# Reading an Arginine-Studded Patch on a CENP-V/GFA Domain Protein

The target is a CENP-V/GFA domain-containing protein from Pseudomonadota, and the binder is an antibody Fv, a paired heavy (H:) and light (L:) variable domain. The site poses a mixed chemical problem. Arg27, Lys51, Arg73 and Arg94 bring positive charge, while Met29, Phe49, Ile96, Ile116, Met137 and Pro138 offer greasy surface. Asp71 and Asp93 add some negative charge, and the chain ends in a flexible-looking tail at Gly140. A binder has to satisfy the charges and cover the grease at once.

Every structure and every binding outcome here is computed; none has been measured.

Target sequence: MTPRAGVTEGSCLCAEIGYEATGAPVRMMCCHCSRCRLGRAAAHATNVFFKLDQFRWVRGAALATEYKVADARFHTAAFCSRCGGKVPKPAADRGIVVVPAGSLDTDPGLRPQAHIFVADKAPWFDITGPVPQFAGMPPG

Starting design, heavy then light chain: VH: QVQLVQSGAEVKKPGSSVKVSCKASGGTLNYLLVSWVRQAPGQGLEWMGGISLFYRHENYAQKFQGRVTITADESSAYMELSSLRSEDTAVYYCATANEIDDSRKFDYWGQGTLVTVSS VL: DIQMTQSPSTLSASVGDRVTITCRASQNIYSYLAWYQQKPGKAPNLLIYKASTLHTGVPSRFSGSGSGTEFTLTISSLQPDDLATYYCQQDKKGFTFGQGTKVEVK

In silico complex, binder last:
């Protein structure tokens, strides 16, 4: 399928959930904190941030299921109830949608801008390349 | 370490508007939540609203919804309060927090800007 | 909105006393609470965040405890430099400050 200009598309593993984001992403980050690693079962969470008004579910929105970490502000797992594939999490309080980069079917047009919380990096994973690394949050 | 320097004191008439600036030096606002907190004479601290440059998103306290506008770029933040009344006489502070941090603590504060509303 | 209620409003104590300030939230805020110190004519300074984590450079005589709806700031041995007003602040949903506790040194 040829991507439409200015539209980023994604889906869960079984393709029953589909979504679109219009326009450029706000940010793209690789998070190495322990909750992100556990929540994605991966070396890190590569997140693409879109504004809430850029995003829509194309199909299967009712299959999107959340697990909220009770004592954490940002650590909500969102996944397809049929296949477990990770899907975007809207965050109205922040005006954004957090998109798991691995669920993208098209190129969002942005690359990871930083690795954050590298102090919690998995010991078996090596970060390579020129992307800046921060032990915690990027400094102000 | 970011340092926040605010614009100087203002004297305003009821019904007018004020715009207070907050300039960052020694760092950038680009990853930060910039909030505005005011303190009337002899009173406590009151959060008015903030802007996240990380998410490009503003939030306002319900009490100030419709009267306050907060804007920012990577070097400066601005708060504009309209339809001023005498009870808006206060010191106005800008303060920053890291936006992605689980705790949104305000660890850097500007020096404050006194706004006096009188006829 | 989440309301924060501090007690006492004013507190007088002698140098060396143990001082306790309490803060109650109108609903569960887990550990999303910070404490600030404000000296007269100055901006507030962060003391404690996440209920019990001491901010860098804050003297160890300050400590915080609590979770859920009940929180305490403790000064283990009051010093003359601790003359200030203390505020709690929740950051679970928006931001709400307590009304403040003025600490006076006898």
């Amino acid at each position: 399928m040829t991507p439409r200009a200015g539209v980023t598309e994604g889906s869960c593993l079984c393709a029953e959930i589909g979504y679109e984001a219009t326009g450029a992403p706000v940010r793209m980050m690789c998070c190495h904190c322990s909750r992100c690693r556990l929540g994605r079962a991966a070396a890190h969470a590569t997140n693409v941030f879109f504004k809430l008004d850029q995003f829509r579910w194309v199909r299967g929105a009712a299959l999107a299921t959340e697990y909220k970490v009770a004592d954490a502000r940002f650590h909500t797992a969102a996944f397809c109830s049929r296949c477990g594939g990770k899907v975007p999490k809207p965050a109205a309080d922040r005006g954004i949608v957090v998109v798991p980069a691995g669920s993208l079917d098209t190129d969002p047009g942005l690359r990871p801008q930083a690795h954050i919380f590298v102090a919690d990096k998995a010991p078996w994973f090596d970060i390579t390349g020129p992307v800046p690394q921060f032990a915690g949050m990027p400094p102000g | 370490q970011v340092q926040l320097v605010q614009s100087g004191a203002e004297v305003k008439k009821p019904g007018s508007s004020v715009k207070v600036s907050c300039k960052a030096s020694g760092g950038t606002l680009n990853y930060l939540l910039v909030s505005w907190v005011r303190q009337a004479p002899g009173q406590g601290l009151e959060w008015m609203g903030g802007i996240s440059l990380f998410y490009r998103h503003e939030n306002y306290a319900q009490k100030f919804q419709g009267r306050v506008t907060i804007t920012a770029d990577e070097s400066s933040a601005y708060m504009e309060l309209s339809s001023l009344r005498s009870e808006d006489t206060a010191v106005y502070y800008c303060a920053t927090a890291n936006e992605i941090d689980d705790s949104r603590k305000f660890d850097y504060w500007g020096q404050g800007t006194l706004v006096t509303v009188s006829s | 909105d989440i309301q924060m209620t501090q007690s006492p409003s004013t507190l007088s104590a002698s140098v060396g006393d143990r001082v306790t300030i309490t803060c109650r939230a109108s609903q569960n805020i887990y550990s999303y609470l910070a404490w600030y110190q404000q000296k007269p004519g100055k901006a507030p300074n962060l003391l404690i965040y996440k209920a019990s984590t001491l901010h860098t450079g804050v003297p160890s005589r300050f400590s915080g405890s609590g979770s859920g709806t009940e929180f305490t700031l403790t000064i283990s041995s009051l010093q003359p430099d601790d003359l200030a007003t203390y505020y709690c602040q929740q950051d679970k949903k928006g931001f709400t400050f307590g009304q403040g506790t003025k600490v006076e040194v006898k």

Numbering runs sequentially along each chain, not by an antibody numbering scheme. The starting design is the first current lead.

## H:Y31S with H:F54M

Q: H:Tyr31 sits in CDR-H1 and H:Phe54 in CDR-H2. What happens when they become Ser and Met?

A: This double mutant is expected to hurt badly, so the current lead stays. In the lead, H:Tyr31 packs against the target's Arg27, Met29 and Pro138. H:Phe54 covers Arg27, Met29 and Phe49, and its backbone hydrogen-bonds to Arg27. Neither new side chain can be placed with confidence. A likely reason is the loss of two aromatic rings from a greasy area, though the pair cannot say which loss matters more.

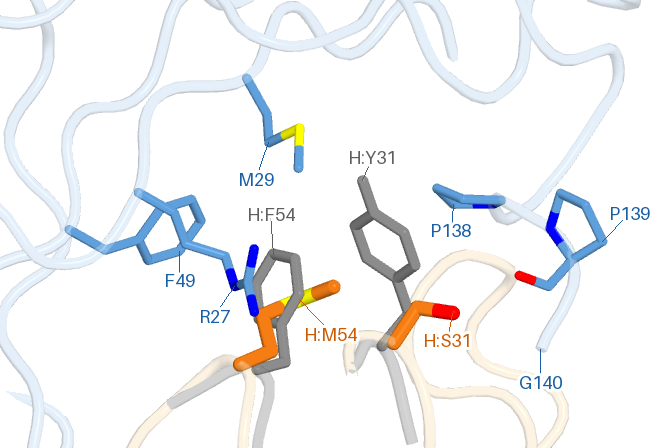
Close-up of H:Y31S and H:F54M laid onto the earlier design's pose, with old side chains gray, new ones orange and target residues Arg27, Met29, Phe49, Pro138, Pro139 and Gly140 blue. In every panel, a dashed line is a polar contact in that particular model; the text counts only contacts that most of the models share.

## H:R56Q with L:Y30G

Q: H:Arg56 is in CDR-H2, near the target's Val26 and Lys51; L:Tyr30 is in CDR-L1, near Ala70 and Asp71. How does the lead respond to Gln and Gly there?

A: Badly: the mutant is expected to hurt a great deal and is dropped. Yet H:Gln56 keeps what H:Arg56 had, packing on Val26 and a backbone hydrogen bond to Lys51. L:Gly30 loses nearly all of the tyrosine's packing. Elsewhere, H:Asn30 and H:Tyr55 lose hydrogen bonds to Arg27 and Arg94. The contacts do not show which mutation is responsible.

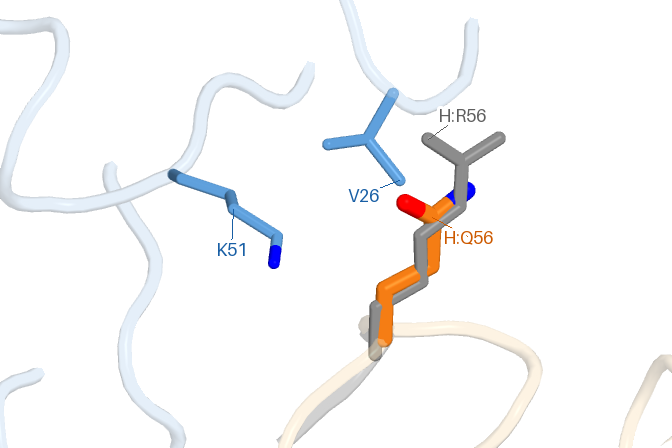
Close-up of H:R56Q beside target residues Val26 and Lys51.

## H:L53V

Q: H:Leu53 lies in CDR-H2 beside the target's Arg27. Does trimming it to Val matter?

A: It is expected to make little difference, and the current lead is kept. Before and after, the residue's backbone hydrogen-bonds to Arg27. That may be why the swap is tolerated, since a backbone contact depends little on which of two similar greasy side chains is attached. Small shifts elsewhere go both ways: H:Asn98 gains a hydrogen bond to the backbone of Pro138, while H:Asn30 loses its backbone bond to Arg27.

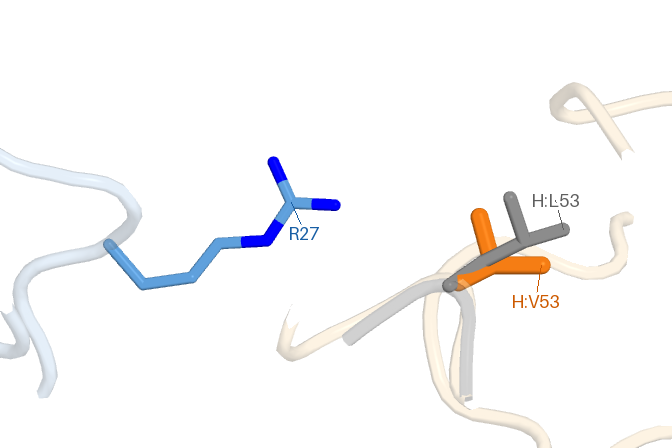
Close-up of H:L53V beside target residue Arg27.

## H:Y31N with L:D91E

Q: Here H:Tyr31 becomes Asn, and L:Asp91, in CDR-L3, becomes Glu. Are these fair substitutes?

A: The mutant is expected to hurt badly, leaving the lead unchanged. H:Tyr31 had packed on Arg27, Met29 and Pro138, and L:Asp91 had held Arg73 with a salt bridge and a backbone hydrogen bond. Neither replacement settles into a reliable position. Asn lacks the aromatic ring, which may contribute, but Glu's longer side chain arrives at the same time and the two effects cannot be separated.

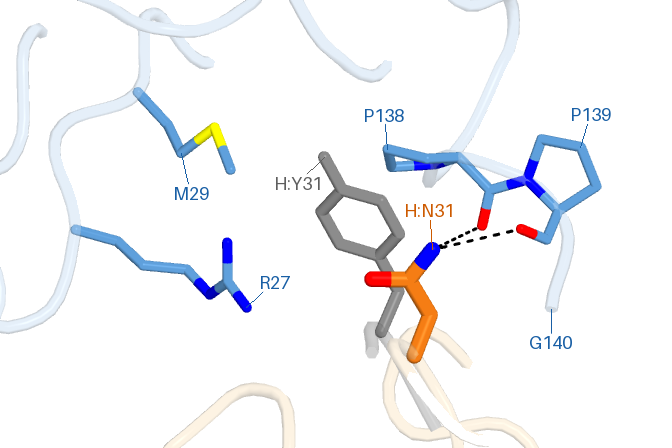
Close-up of H:Y31N near target residues Arg27, Met29, Pro138, Pro139 and Gly140.

## L:K92D

Q: L:Lys92 sits in CDR-L3, at the edge of the target's Arg73. What does reversing its charge to Asp do?

A: This mutation is expected to help, and it is carried into the current lead. The lysine made only marginal contact with Arg73; the aspartate's backbone now hydrogen-bonds to it. Charge offers a simple explanation: a positive side chain beside an arginine is probably unfavorable, and a negative one suits it better.

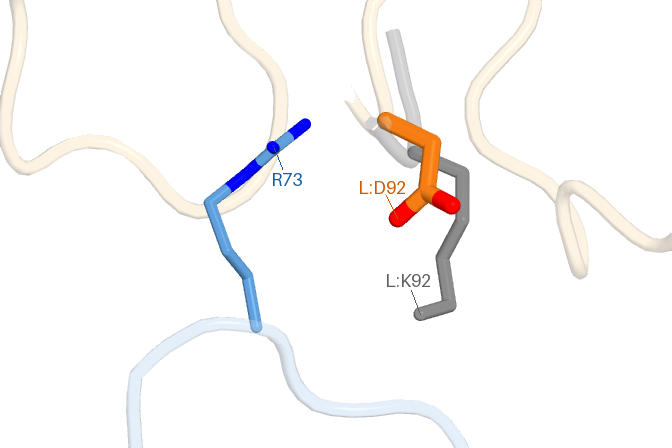
Close-up of L:K92D beside target residue Arg73.

## H:F54I

Q: H:Phe54 is changed again, this time alone and to Ile. Can a branched greasy side chain do the ring's job?

A: Not fully; the mutant is expected to hurt, and the lead stands. H:Ile54 keeps the backbone hydrogen bond to Arg27 and the packing on Arg27 and Met29, but no longer reaches Phe49. The smaller side chain probably covers too little of the greasy surface. H:Thr28 also loses its backbone-to-backbone hydrogen bond with Gly140.

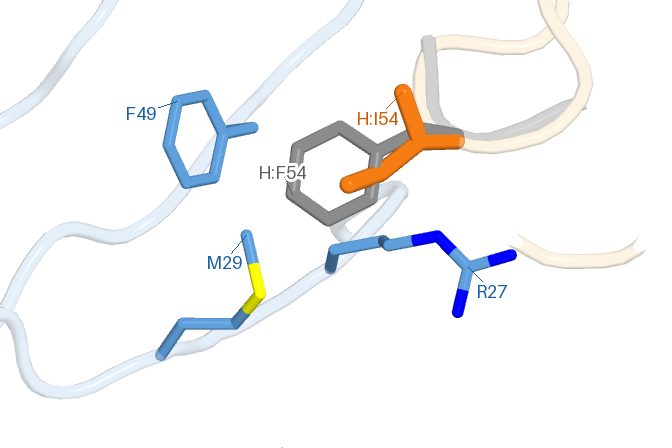
Close-up of H:F54I near target residues Arg27, Met29 and Phe49.

## H:Y31W

Q: What if H:Tyr31 becomes Trp, a larger aromatic?

A: Almost nothing is expected to change in binding, so the current lead is retained. H:Trp31 still packs on Met29 and Pro138 but gives up Arg27, while H:Ile100 picks up packing on Ile116. Keeping an aromatic ring at this position may be what preserves the predicted binding.

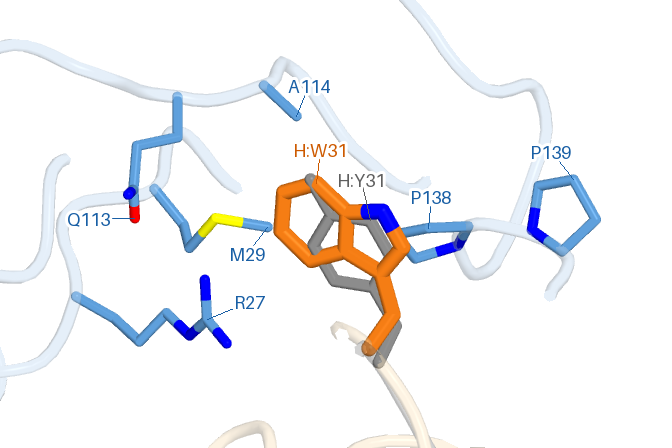
Close-up of H:Y31W near target residues Arg27, Met29, Gln113, Ala114, Pro138 and Pro139.

## H:H57Y

Q: H:His57, in CDR-H2, packs against the target's Arg94 and Gly95. How does Tyr fare in its place?

A: The mutant is expected to hurt badly and is set aside. The histidine's packing cannot be traced to a successor, because the tyrosine has no dependable modelled position. Tyr is bulkier than His and may crowd this spot, but the contacts cannot confirm it.

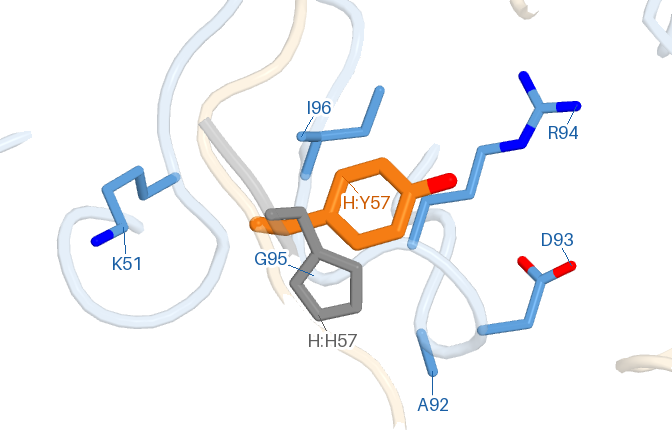
Close-up of H:H57Y near target residues Lys51, Ala92, Asp93, Arg94, Gly95 and Ile96.

## H:G27T

Q: H:Gly27, in CDR-H1, only grazes the target's Gly140. Is a side chain that can hydrogen-bond useful here?

A: It is expected to hurt, and the lead does not change. Locally the mutation looks attractive: H:Thr27 packs on Gly140 and its side chain hydrogen-bonds to that residue's backbone. But H:Asn30 loses a hydrogen bond to Arg27, and L:Asp92 loses its backbone bond to Arg73. The gain at the tail probably does not repay those losses at the arginines.

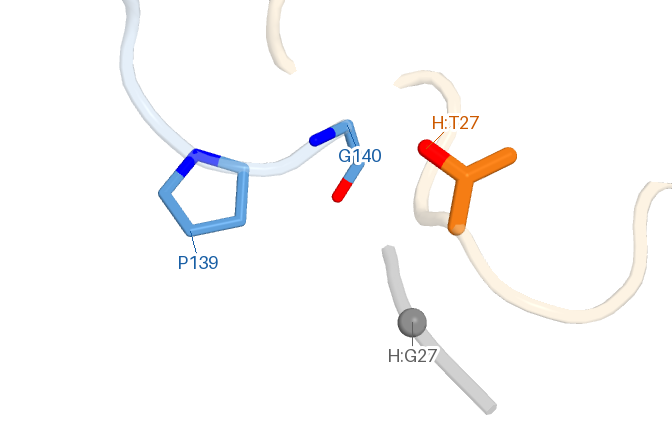
Close-up of H:G27T near target residues Pro139 and Gly140.

## H:N98H with H:I100L

Q: Both residues are in CDR-H3, where each packs on the target's Met137. What do His and Leu do there?

A: Together they are expected to help, and both join the current lead. H:His98 packs on Met137 and Pro138, and its side chain hydrogen-bonds to the backbone of Pro138. H:Leu100 also spreads from Met137 onto Pro138. There is a cost, since H:Asn30 loses its hydrogen bonds to Arg27 and H:Phe54 its packing on Phe49. Broader greasy contact is a plausible reason for the gain, but the two mutations cannot be credited separately.

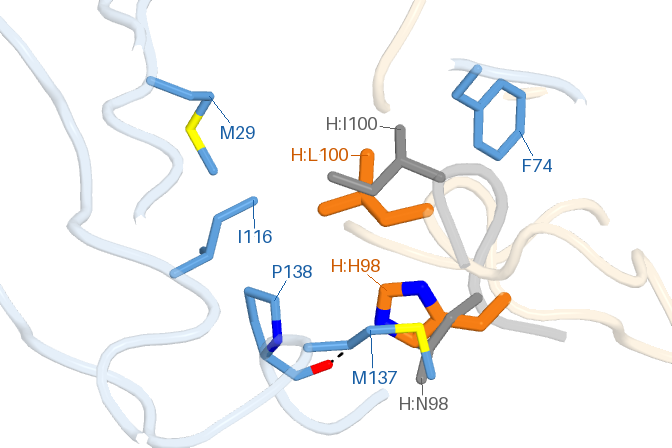
Close-up of H:N98H and H:I100L near target residues Met29, Phe74, Ile116, Met137 and Pro138.

## H:N59G with L:D91N

Q: H:Asn59 is in CDR-H2, near the target's Asp93, and L:Asp91 faces Arg73. What follows from Gly and Asn?

A: A large loss is expected, and the lead holds. The side chain of H:Asn59 had hydrogen-bonded to the backbone of Asp93; H:Gly59 makes no lasting contact. L:Asn91 keeps the backbone hydrogen bond to Arg73 but loses the salt bridge. Losing a negative charge opposite an arginine is a likely part of the problem, though the pair leaves the shares unknown. New contacts by H:Glu99 and H:Arg104 with Arg94 do not rescue the prediction.

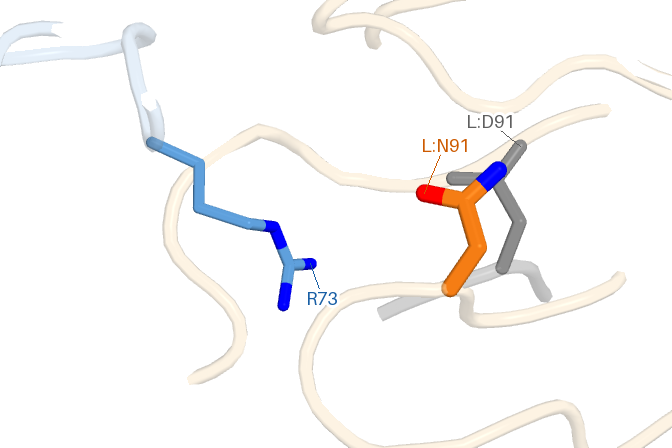
Close-up of L:D91N beside target residue Arg73.

## L:D91P with L:D92E

Q: Now both CDR-L3 acids change, to Pro and Glu. Can the negative charge move one position along?

A: The mutant is expected to hurt badly, and the current lead remains. L:Pro91 keeps a backbone hydrogen bond to Arg73 but not the salt bridge. L:Glu92 forms a salt bridge of its own, plus packing and a backbone bond, where L:Asp92 in this lead barely met Arg73. Further off, H:Tyr55 and H:Asn59 lose hydrogen bonds to Arg94 and Asp93. A charge at 92 apparently does not make up for these changes, but which mutation does the harm is unresolved.

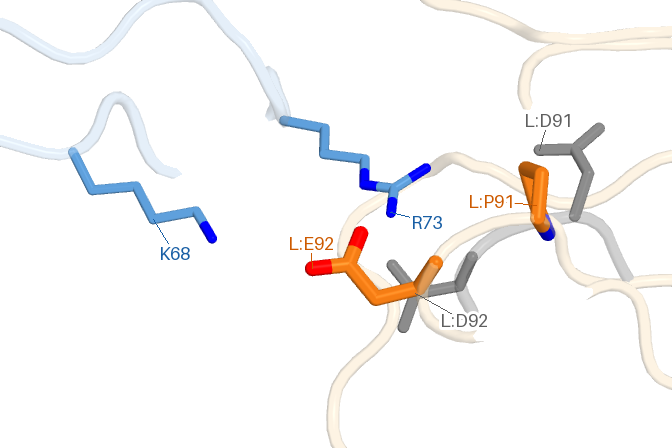
Close-up of L:D91P and L:D92E near target residues Lys68 and Arg73.

## H:Y55W with H:H57K

Q: H:Tyr55 and H:His57 are CDR-H2 neighbors that both touch the target's Arg94. Do Trp and Lys work as well?

A: The pair is expected to hurt, so the lead is unchanged. H:Trp55 still packs on Phe49, Arg94 and Ile96 but loses the tyrosine's hydrogen bond to Arg94, perhaps because it lacks a hydroxyl. H:Lys57 keeps the packing on Arg94 and Gly95. H:Glu99 gains a salt bridge with Arg94, yet H:Asn59 loses its bond to Asp93. Neither mutation can be blamed alone.

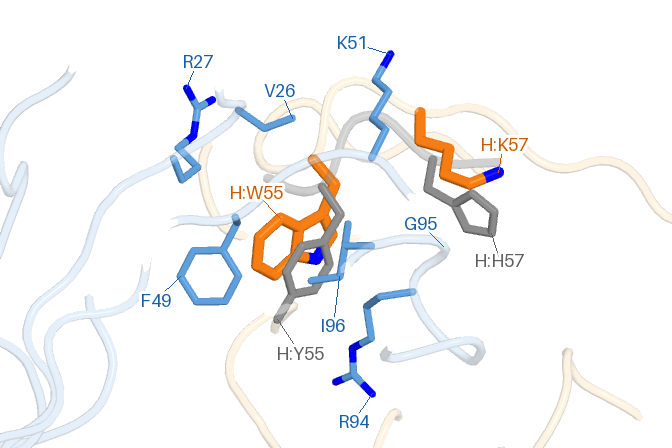
Close-up of H:Y55W and H:H57K near target residues Val26, Arg27, Phe49, Lys51, Arg94, Gly95 and Ile96.

## H:L100F with L:Y30G

Q: H:Leu100 in CDR-H3 becomes Phe, while L:Tyr30, which in this lead scarcely meets Asp71, becomes Gly. What is the combined effect?

A: The mutant is expected to help, and both mutations enter the lead. H:Leu100 packed on Met137 and Pro138; H:Phe100 covers those plus Met29 and Ile116, and H:Phe54 regains Phe49. L:Gly30 makes no steady contact, so little is lost there. The larger aromatic side chain probably fills the greasy area better, though the pairing leaves some doubt. H:Asp102 does give up packing on Ala72 and Arg73.

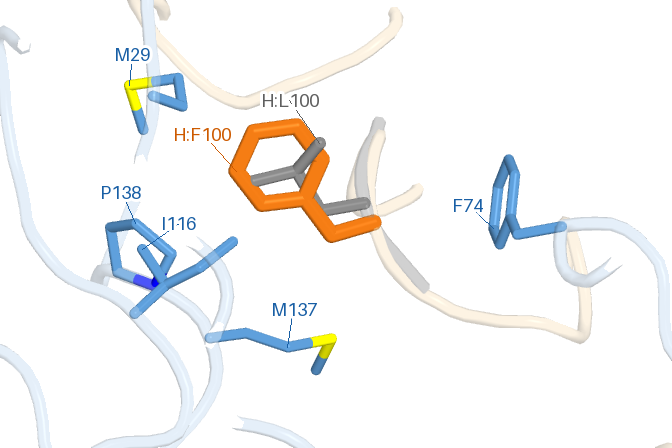
Close-up of H:L100F near target residues Met29, Phe74, Ile116, Met137 and Pro138.

## The final design

The last lead is the best design overall, and it is expected to bind far better than the start. It carries L:K92D, H:N98H, L:Y30G and Phe at H:100, reached from Ile by way of Leu.

Final design, heavy then light chain: VH: QVQLVQSGAEVKKPGSSVKVSCKASGGTLNYLLVSWVRQAPGQGLEWMGGISLFYRHENYAQKFQGRVTITADESSAYMELSSLRSEDTAVYYCATAHEFDDSRKFDYWGQGTLVTVSS VL: DIQMTQSPSTLSASVGDRVTITCRASQNIGSYLAWYQQKPGKAPNLLIYKASTLHTGVPSRFSGSGSGTEFTLTISSLQPDDLATYYCQQDDKGFTFGQGTKVEVK

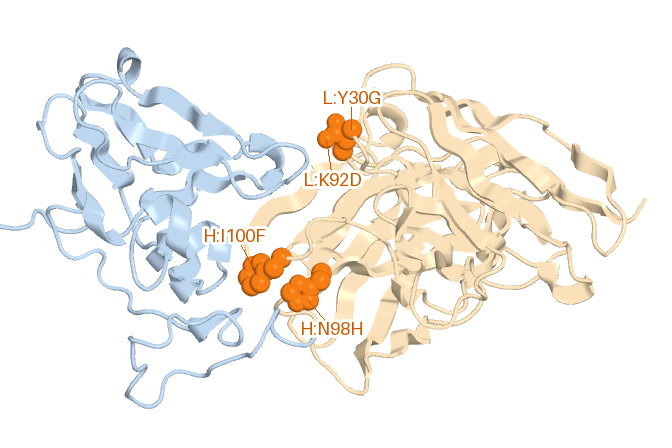
The whole final complex, with the target pale blue, the binder pale orange and the side chains that differ from the start shown as orange spheres.

## What this target wants from a binder

The predictions favor aromatic cover over the greasy surface. Position H:31 accepts Tyr or Trp, while Ser and Asn appear only in poor pairs. H:54 favors Phe; Ile alone is worse. At H:100, the larger greasy side chains, Leu and then Phe, arrive in improved pairs, the first alongside His at H:98.

Around Arg73, they favor acids in CDR-L3. Asp at L:92 beats Lys on its own evidence. Asp at L:91 makes a salt bridge, and Glu, Asn and Pro there all occur in failing pairs, so its importance is likely but not isolated.

Near Arg94 and Asp93, the safest choices are Tyr at H:55, His at H:57 and Asn at H:59. Only the harm from Tyr at H:57 is shown by itself. H:53 looks forgiving between Leu and Val.

What to avoid, by these predictions, is positive charge at L:92, shrinking the ring at H:54, and adding Thr at H:27 for a local contact. L:30 stays open, because Gly there appears in both a poor pair and a good one, and so does H:56, where Gln was modelled only in a poor pair.